Target, pyridoxamine 5'-phosphate oxidase from Vibrionaceae: MLAWRVDNKVYVHGAKNSRLIRALKSGQKTCLTFTLFDGWVLARSAFHHSAHYRSAVVFGQFETLDDNREKDRVLNYFIEHIAPGRTEHVRLSNQKELTATEVLAIELTEASVKIGRHGVNDDKEDLDIPVWAGILPYRTVIGPLEPCADLAECIDTPDYSEAYGDRWATK

Starting design, a 66-residue minibinder: GYTLEQDEDERVLTVYDADGNVVLIHMYPFPDGVSAELVQDEDGDWWLNVYYEGVLYRSLLIRDDQ

Backbone model:
């Protein structure tokens, strides 16, 4: 399921006839969570091993988008967020494609962030144990673009890396 | 009780109550290596425990609208 933020809403897109999408279209109250995994905390005792993470939690209900203009707008916003300038060059969605696409929105009125970034938390009696302790970080980086197999040889590789410098490592 | 569904293609875990309502949605970025289980603590509260490569990284309290 794809999710992206526009202003004070999170939009989701998923399989049209999935059990989840059908349930969300009822407007029932629910809880949406996201978690990014940032690494491991390696302690001197097995018990104190833990994780670094960034998590968002959103409480509320989803509203189904029925207007193809609104669907088109927020879906193109997603494309521009991941690859700025791309909507100027691709074939945009037609009415059949928009009608077949389910998009739902949840307002960010009741949302929170939880972050795990603690250090090693060993018991005092274990500090003398001669084993390495510390952080094993995960670093999410964007890789070089990989052209598709049928791409014409004259098509230059674009550069979208500036869209990722604030949230992701680019190297 | 609660039931748990994992859609690996969509990278989402969904918890349903006995009436089929969605009480918790957990989205994760990993293509594989994610598993989860529903557990009940000593106070009777239900939790979704989420694992990556077999190591617990997130416990999420399951709230219903009582």

The binder's third strand paired with the target strand running through C31 and T33. Binder I25 and M27 reached a hydrophobic patch including target L20, L24, L32 and F34, while the binder's later strands faced target F37, W40 and Y138. All structures here were computed, and each outcome was read from a model's assessment of the interface rather than measured.

The first mutant swapped Y to F at position 52, and its predicted engagement with the target remained steady. In the binder's fifth strand, Y52 had rested against target Y138, whereas F52 only grazed target W40. Neither the hydroxyl nor the Y138 contact seemed essential, and the starting sequence remained the working design.

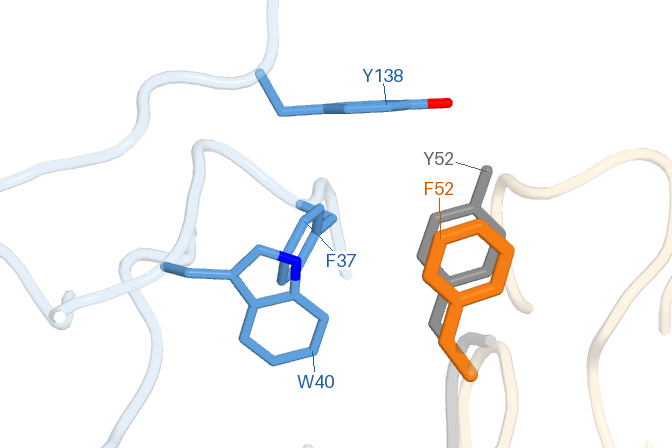
Y to F at position 52 near target F37, W40 and Y138, with the old side chain gray, the new one orange and target residues blue. The close-ups each come from a single predicted structure, whose polar contacts are dashed; the discussion ignores those that don't recur across predictions.

With L to M at position 24, M to R at 27 and R to V at 58, the target was expected to be held far more weakly. The model could not place this mutant with confidence. Binder M27 had nestled among target M1, A3, L32 and F34, a poor home for a charge, so arginine was a plausible culprit, though the swaps were not separated.

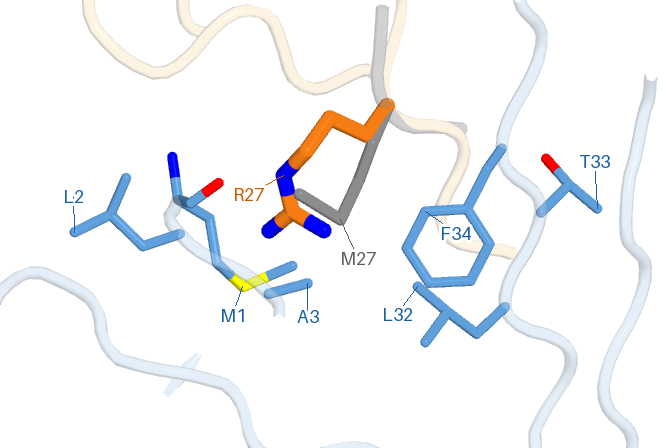
M to R at position 27, overlaid on the earlier pose, with target M1, A3, L32 and F34.

Grafting R to D at position 58 onto the working design left its modelled grip about the same. Binder R58, in the sixth strand, had sat near the like charge of target K114, and D58 instead hydrogen bonded to target T35. Any benefit may have been offset as binder Y52 and Y57 lost touch with target Y138 and F37. The swap was not kept.

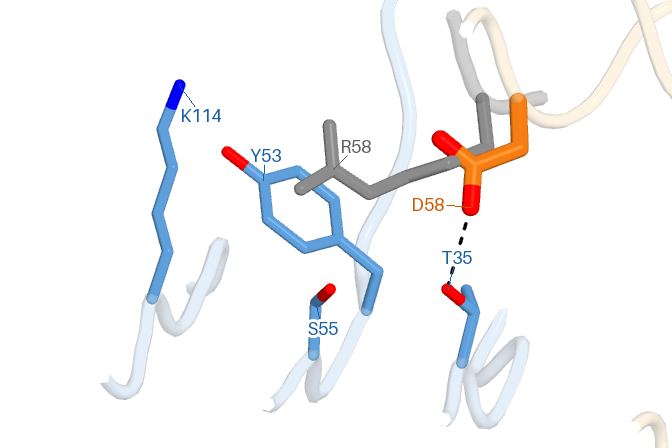
R to D at position 58, with target T35, Y53, S55 and K114.

What Y to F at position 52 and L to F at 60 produced together was tighter predicted binding. Binder F52 now lay against target F37 and W40, and F60 leaned on target T33, which leucine had scarcely reached. Binder M27 also extended the backbone pairing to target T35. Since F52 alone had been neutral, the larger side chain at 60 probably mattered, by itself or with F52. This became the working design.

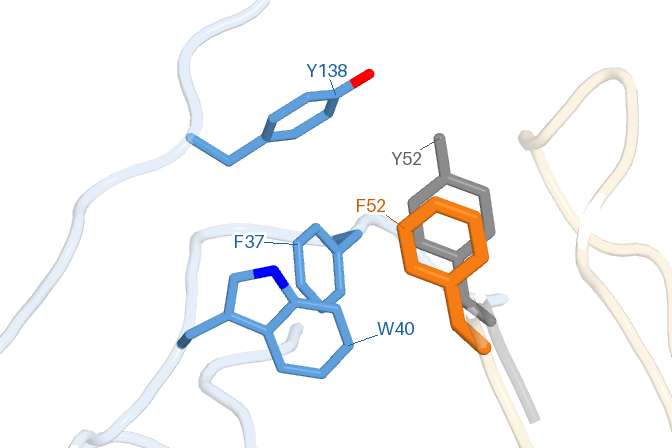
Y to F at position 52, with target F37, W40 and Y138.

Swapping H to Y at position 26 likely disfavored complex formation. Binder H26, in the pairing strand, had hydrogen bonded to target T33. Tyrosine gave up that bond to lie against target T35, and binder M27 and Y57 lost their contacts with that threonine. The bigger ring may have fitted poorly between the threonines, and histidine stayed.

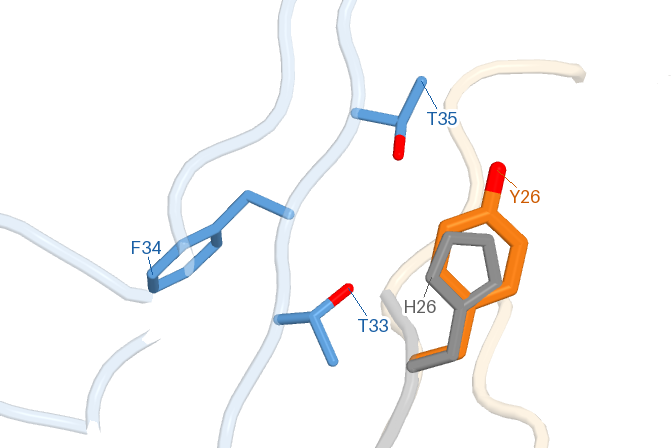
H to Y at position 26, with target T33, F34 and T35.

The mutant with H to N at position 26 and F to H at 52 showed little change in predicted engagement and was set aside. Binder N26 preserved the hydrogen bond to target T33, while H52 let go of target F37 and W40. The T35 contacts lost in the previous mutant went here too, suggesting that tyrosine's trouble had been its bulk or the missing T33 bond.

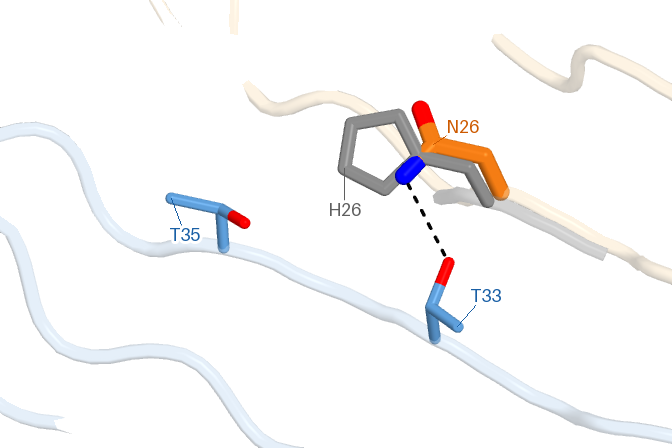
H to N at position 26, with target T33 and T35.

Given N to E at position 21 and P to S at 29, the binder was expected to hold the target about equally tightly. Both loop residues had made only glancing contacts. Binder E21 hydrogen bonded to target S26 and settled against Q28, while S29 made no lasting contact. These peripheral changes apparently counted for little and were dropped.

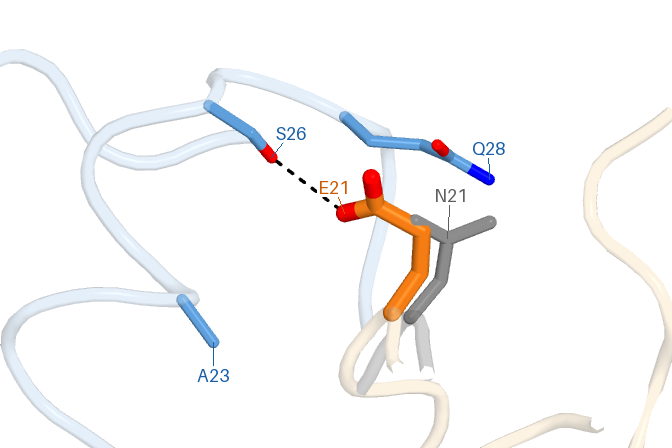
N to E at position 21, with target A23, S26 and Q28.

Introducing E to L at position 5 and Y to W at 57 loosened the modelled grip. Binder E5, in the first strand, had formed a salt bridge with target R19, which leucine could not replace. Binder W57 kept tyrosine's contact with target T35 and added F37. The lost charge pair seemed the likelier cost, although a poorly fitting tryptophan could not be excluded.

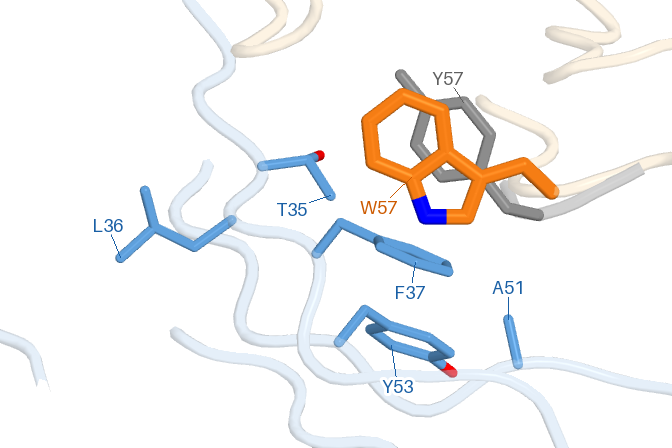
Y to W at position 57, with target T35, L36, F37, A51 and Y53.

The result of E to Q at position 10 and F to K at 52 was essentially unaltered predicted binding. Binder Q10 reproduced glutamate's contacts with target M1, so the charge appeared dispensable. Binder K52 lost target F37 but still touched W40, as lysine's long aliphatic stem allows. Position 52 looked tolerant, and neither swap was kept.

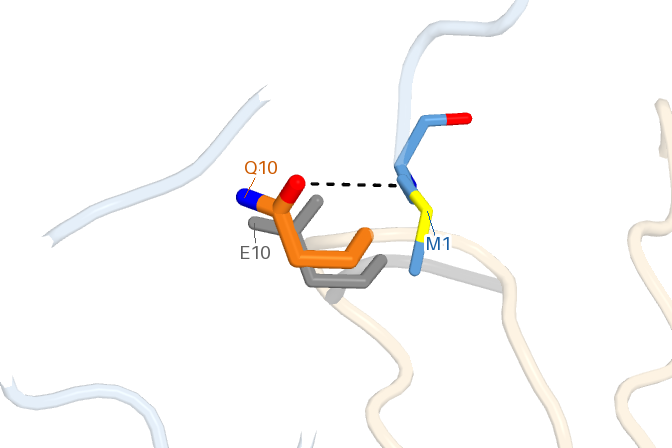
E to Q at position 10, with target M1.

Together, N to K at position 21, I to V at 25 and H to D at 26 were predicted to disfavor complex formation strongly. Binder I25 had paired with target C31 and T33 while tucking its side chain against L20, L24 and L32. The mutant docked differently, with V25 pairing to target V113, D26 bonding to target S112 and K21 left free. Altering neighboring residues in the pairing strand probably undermined the original fit.

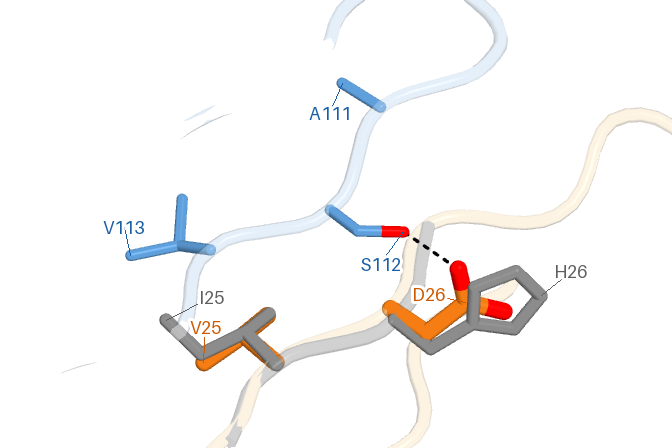
I to V at position 25 and H to D at 26, old binder overlaid on the mutant's pose, with target A111, S112 and V113.

With L to H at position 13, predicted engagement intensified greatly. Neither residue, in the binder's second strand, made steady contact with the target. Elsewhere, binder H26 moved its hydrogen bond from target T33 to T35 and met F34, and binder L24 gained T33. The swap may have adjusted how the binder's sheet sat, but the contacts did not explain so large a gain. This mutant became the working design.

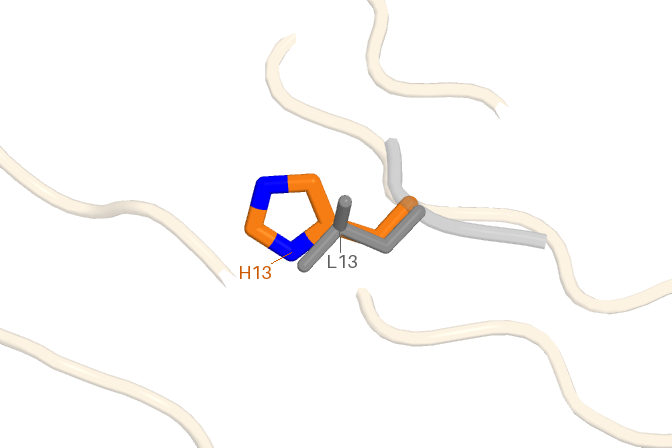
L to H at position 13, with no target residue near enough to draw.

After P to R at position 31 and Q to N at 66, the target was expected to be held about as tightly as before. In the loop following the pairing strand, binder R31 lost proline's contact with target F37, but binder F30 took it up, leaving target T140 and W168. The binder's last residue stayed free either way. Neither swap was retained.

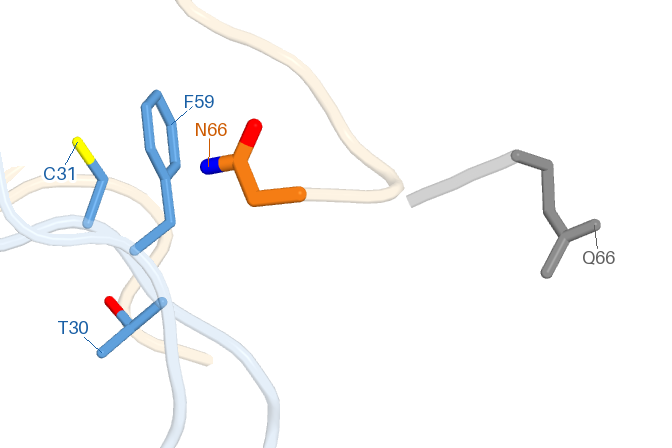
Q to N at position 66, old binder overlaid on the mutant's pose, with target T30, C31 and F59.

Combining F to D at position 30 with P to R at 31 and Q to N at 66 sharply loosened the modelled grip. Binder F30 had lain against target L36, T140 and W168. The mutant took another pose, with D30 and R31 off the target and N66 against target F47. Only D30 distinguished it from the previous mutant, so in this setting trading the ring for a charge appeared costly.

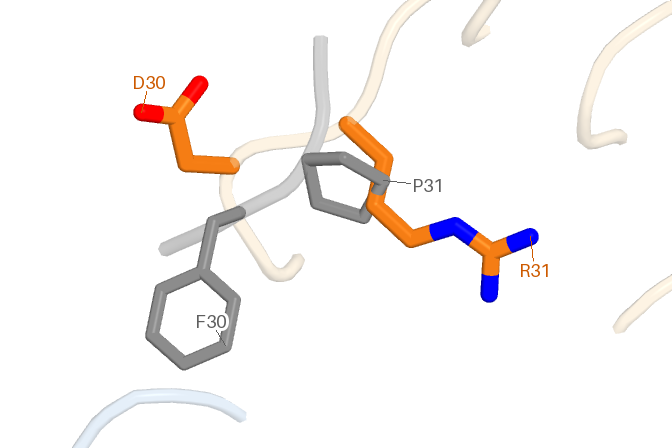
F to D at position 30 and P to R at 31, old binder overlaid on the mutant's pose, with no target residue near enough to draw.

What F to D at position 30, P to R at 31 and E to R at 53 yielded was tighter predicted binding. Binder D30 touched target L36, and D30 and R31 hydrogen bonded to the backbone of target F37. R31 also lay along target F37 and Y138 and bonded to T140. Binder R53 bonded to target Y138, where glutamate had made no steady contact. The same loop pair had just fared badly, so its value evidently depended on position 53 or 66. All three swaps entered the working design.

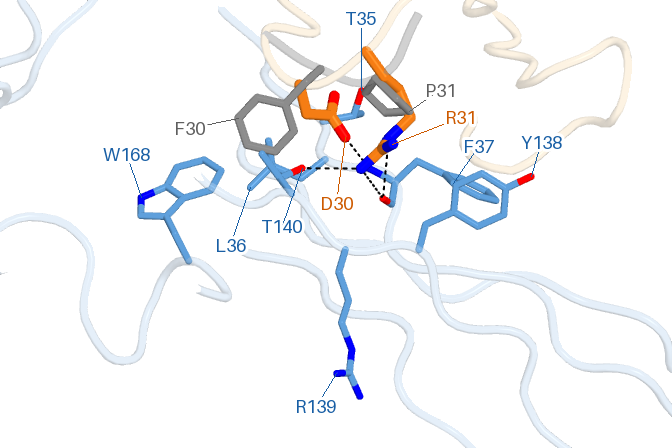
F to D at position 30 and P to R at 31, with target L36, F37, Y138, T140 and W168.

The swaps L to I at position 24, I to E at 25 and R to V at 63 likely disfavored complex formation by a wide margin. Binder L24 had covered target C31 and T33, and R63 had touched target F59. Those contacts vanished as the binder moved, with E25 pairing to target V113. A carboxylate would be ill suited to isoleucine's place among target L20, L24, L32 and F62, though the other swaps may have contributed.

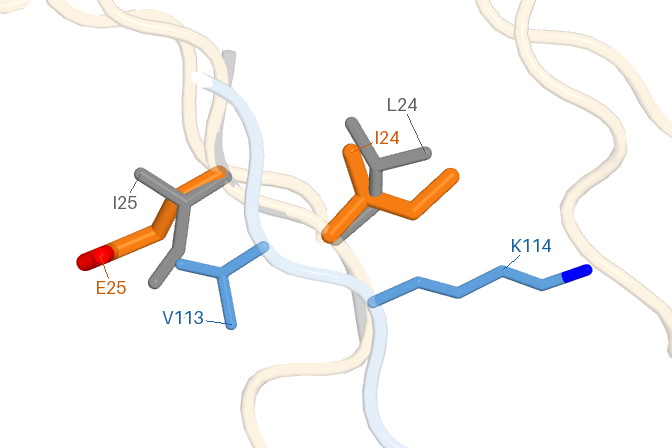
I to E at position 25 and L to I at 24, old binder overlaid on the mutant's pose, with target V113 and K114.

Reverting D to F at position 30 and F to L at 60 made predicted engagement fade. Binder F30 touched target F37 but could not supply aspartate's hydrogen bond. Binder F60 had spanned target T33, T35 and V57, whereas leucine reached only T33, and binder L24 lost its contacts too. Either reversion could have been responsible, and both were discarded.

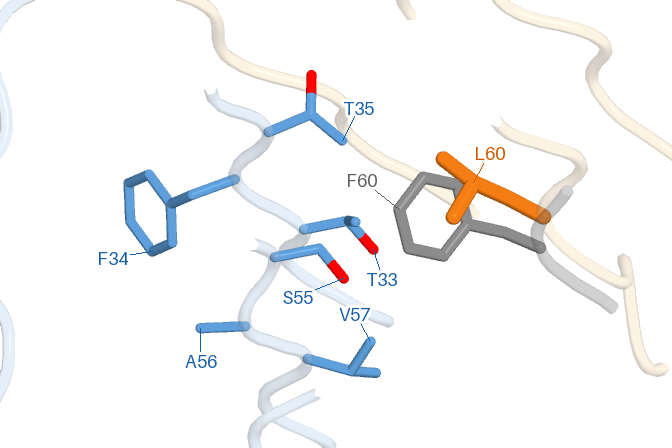
F to L at position 60, with target T33, T35 and V57.

With R to Q at position 53, the target was expected to be held equally tightly. Binder Q53 merely brushed target Y138, so arginine's hydrogen bond seemed unnecessary. If this position had helped earlier, removing glutamate may have mattered more than adding arginine. The working design kept R53.

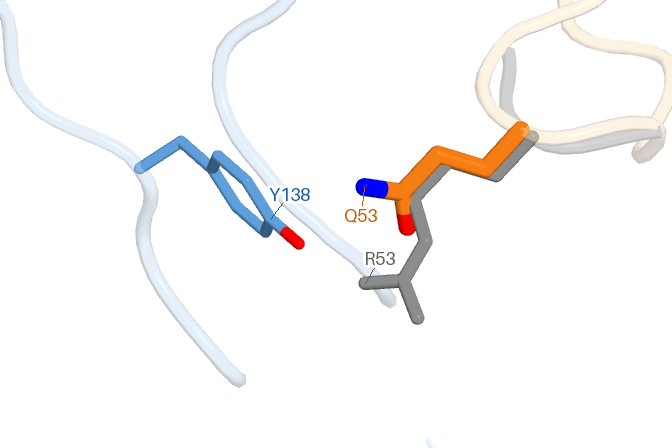
R to Q at position 53, with target Y138.

Grafting on E to L at position 10, M to Q at 27 and Q to L at 66 weakened the modelled grip. Binder Q27 kept the strand pairing but lost target A3 and L32, consistent with a polar group suiting that patch poorly. Binder D30 and R31 also lost their bonds to the target F37 backbone. Contacts from binder L10 to target M1, and from L66 to target K29, T30 and F59, apparently did not compensate.

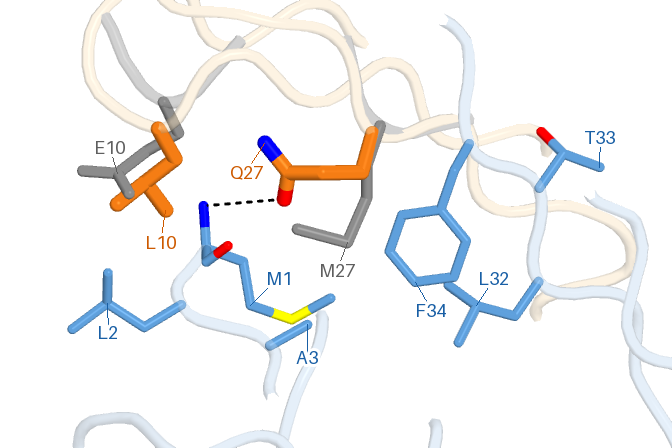
M to Q at position 27 and E to L at 10, with target M1, A3, L32 and F34.

The outcome of E to S at position 5, E to W at 10 and R to K at 31 was far weaker predicted binding, with no reliable placement of the binder. Serine could not form the salt bridge to target R19, tryptophan added bulk beside target M1, and lysine lacked the guanidinium suited to bridging target F37 and T140. Their separate costs could not be resolved.

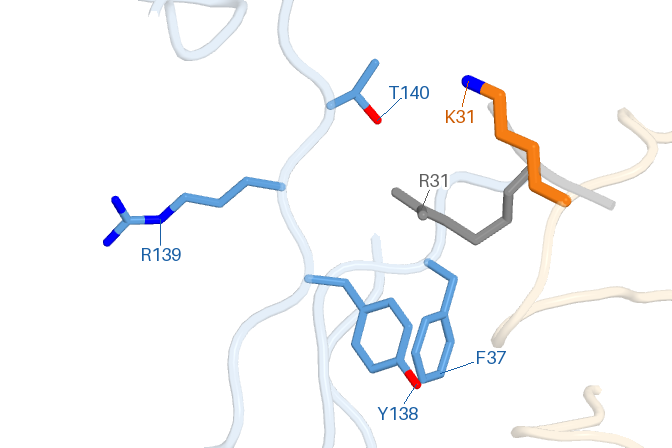
R to K at position 31, overlaid on the earlier pose, with target F37, Y138, R139 and T140.

The best design carried L to H at position 13, F to D at 30, P to R at 31, Y to F at 52, E to R at 53 and L to F at 60. Its interface was confidently modelled, and it was predicted to bind far better than the start.

Final design: GYTLEQDEDERVHTVYDADGNVVLIHMYPDRDGVSAELVQDEDGDWWLNVYFRGVLYRSFLIRDDQ

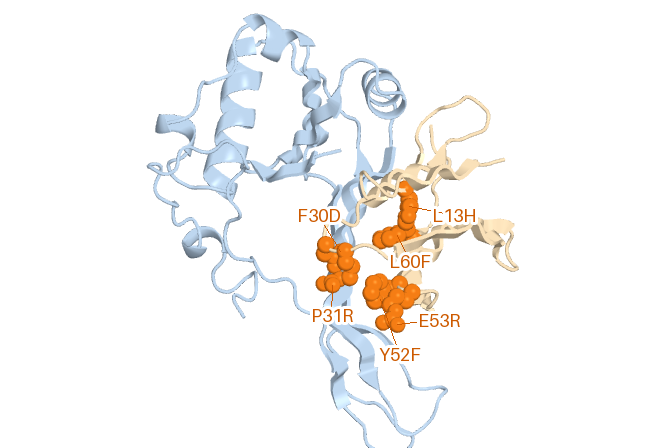
The final complex, target pale blue and binder pale orange, with side chains that differ from the start as orange spheres.

The predictions favored a binder strand paired along target C31 to T35, with hydrophobic I25 and M27 filling the patch around target L32 and F34, and a compact hydrogen-bonding residue at 26. Around that core they favored binder F60 over target T33, T35 and V57, an acid at 5 facing target R19, and H13, whose benefit remained unexplained. Binder D30 and R31 served well against target F37 and T140 when accompanied by Q66 and by R or Q at 53. Binder position 52 tolerated varied side chains. The changes to avoid were tyrosine at 26 and, judging only from combined swaps, charged or polar residues at 25 and 27 and loss of the acid at 5.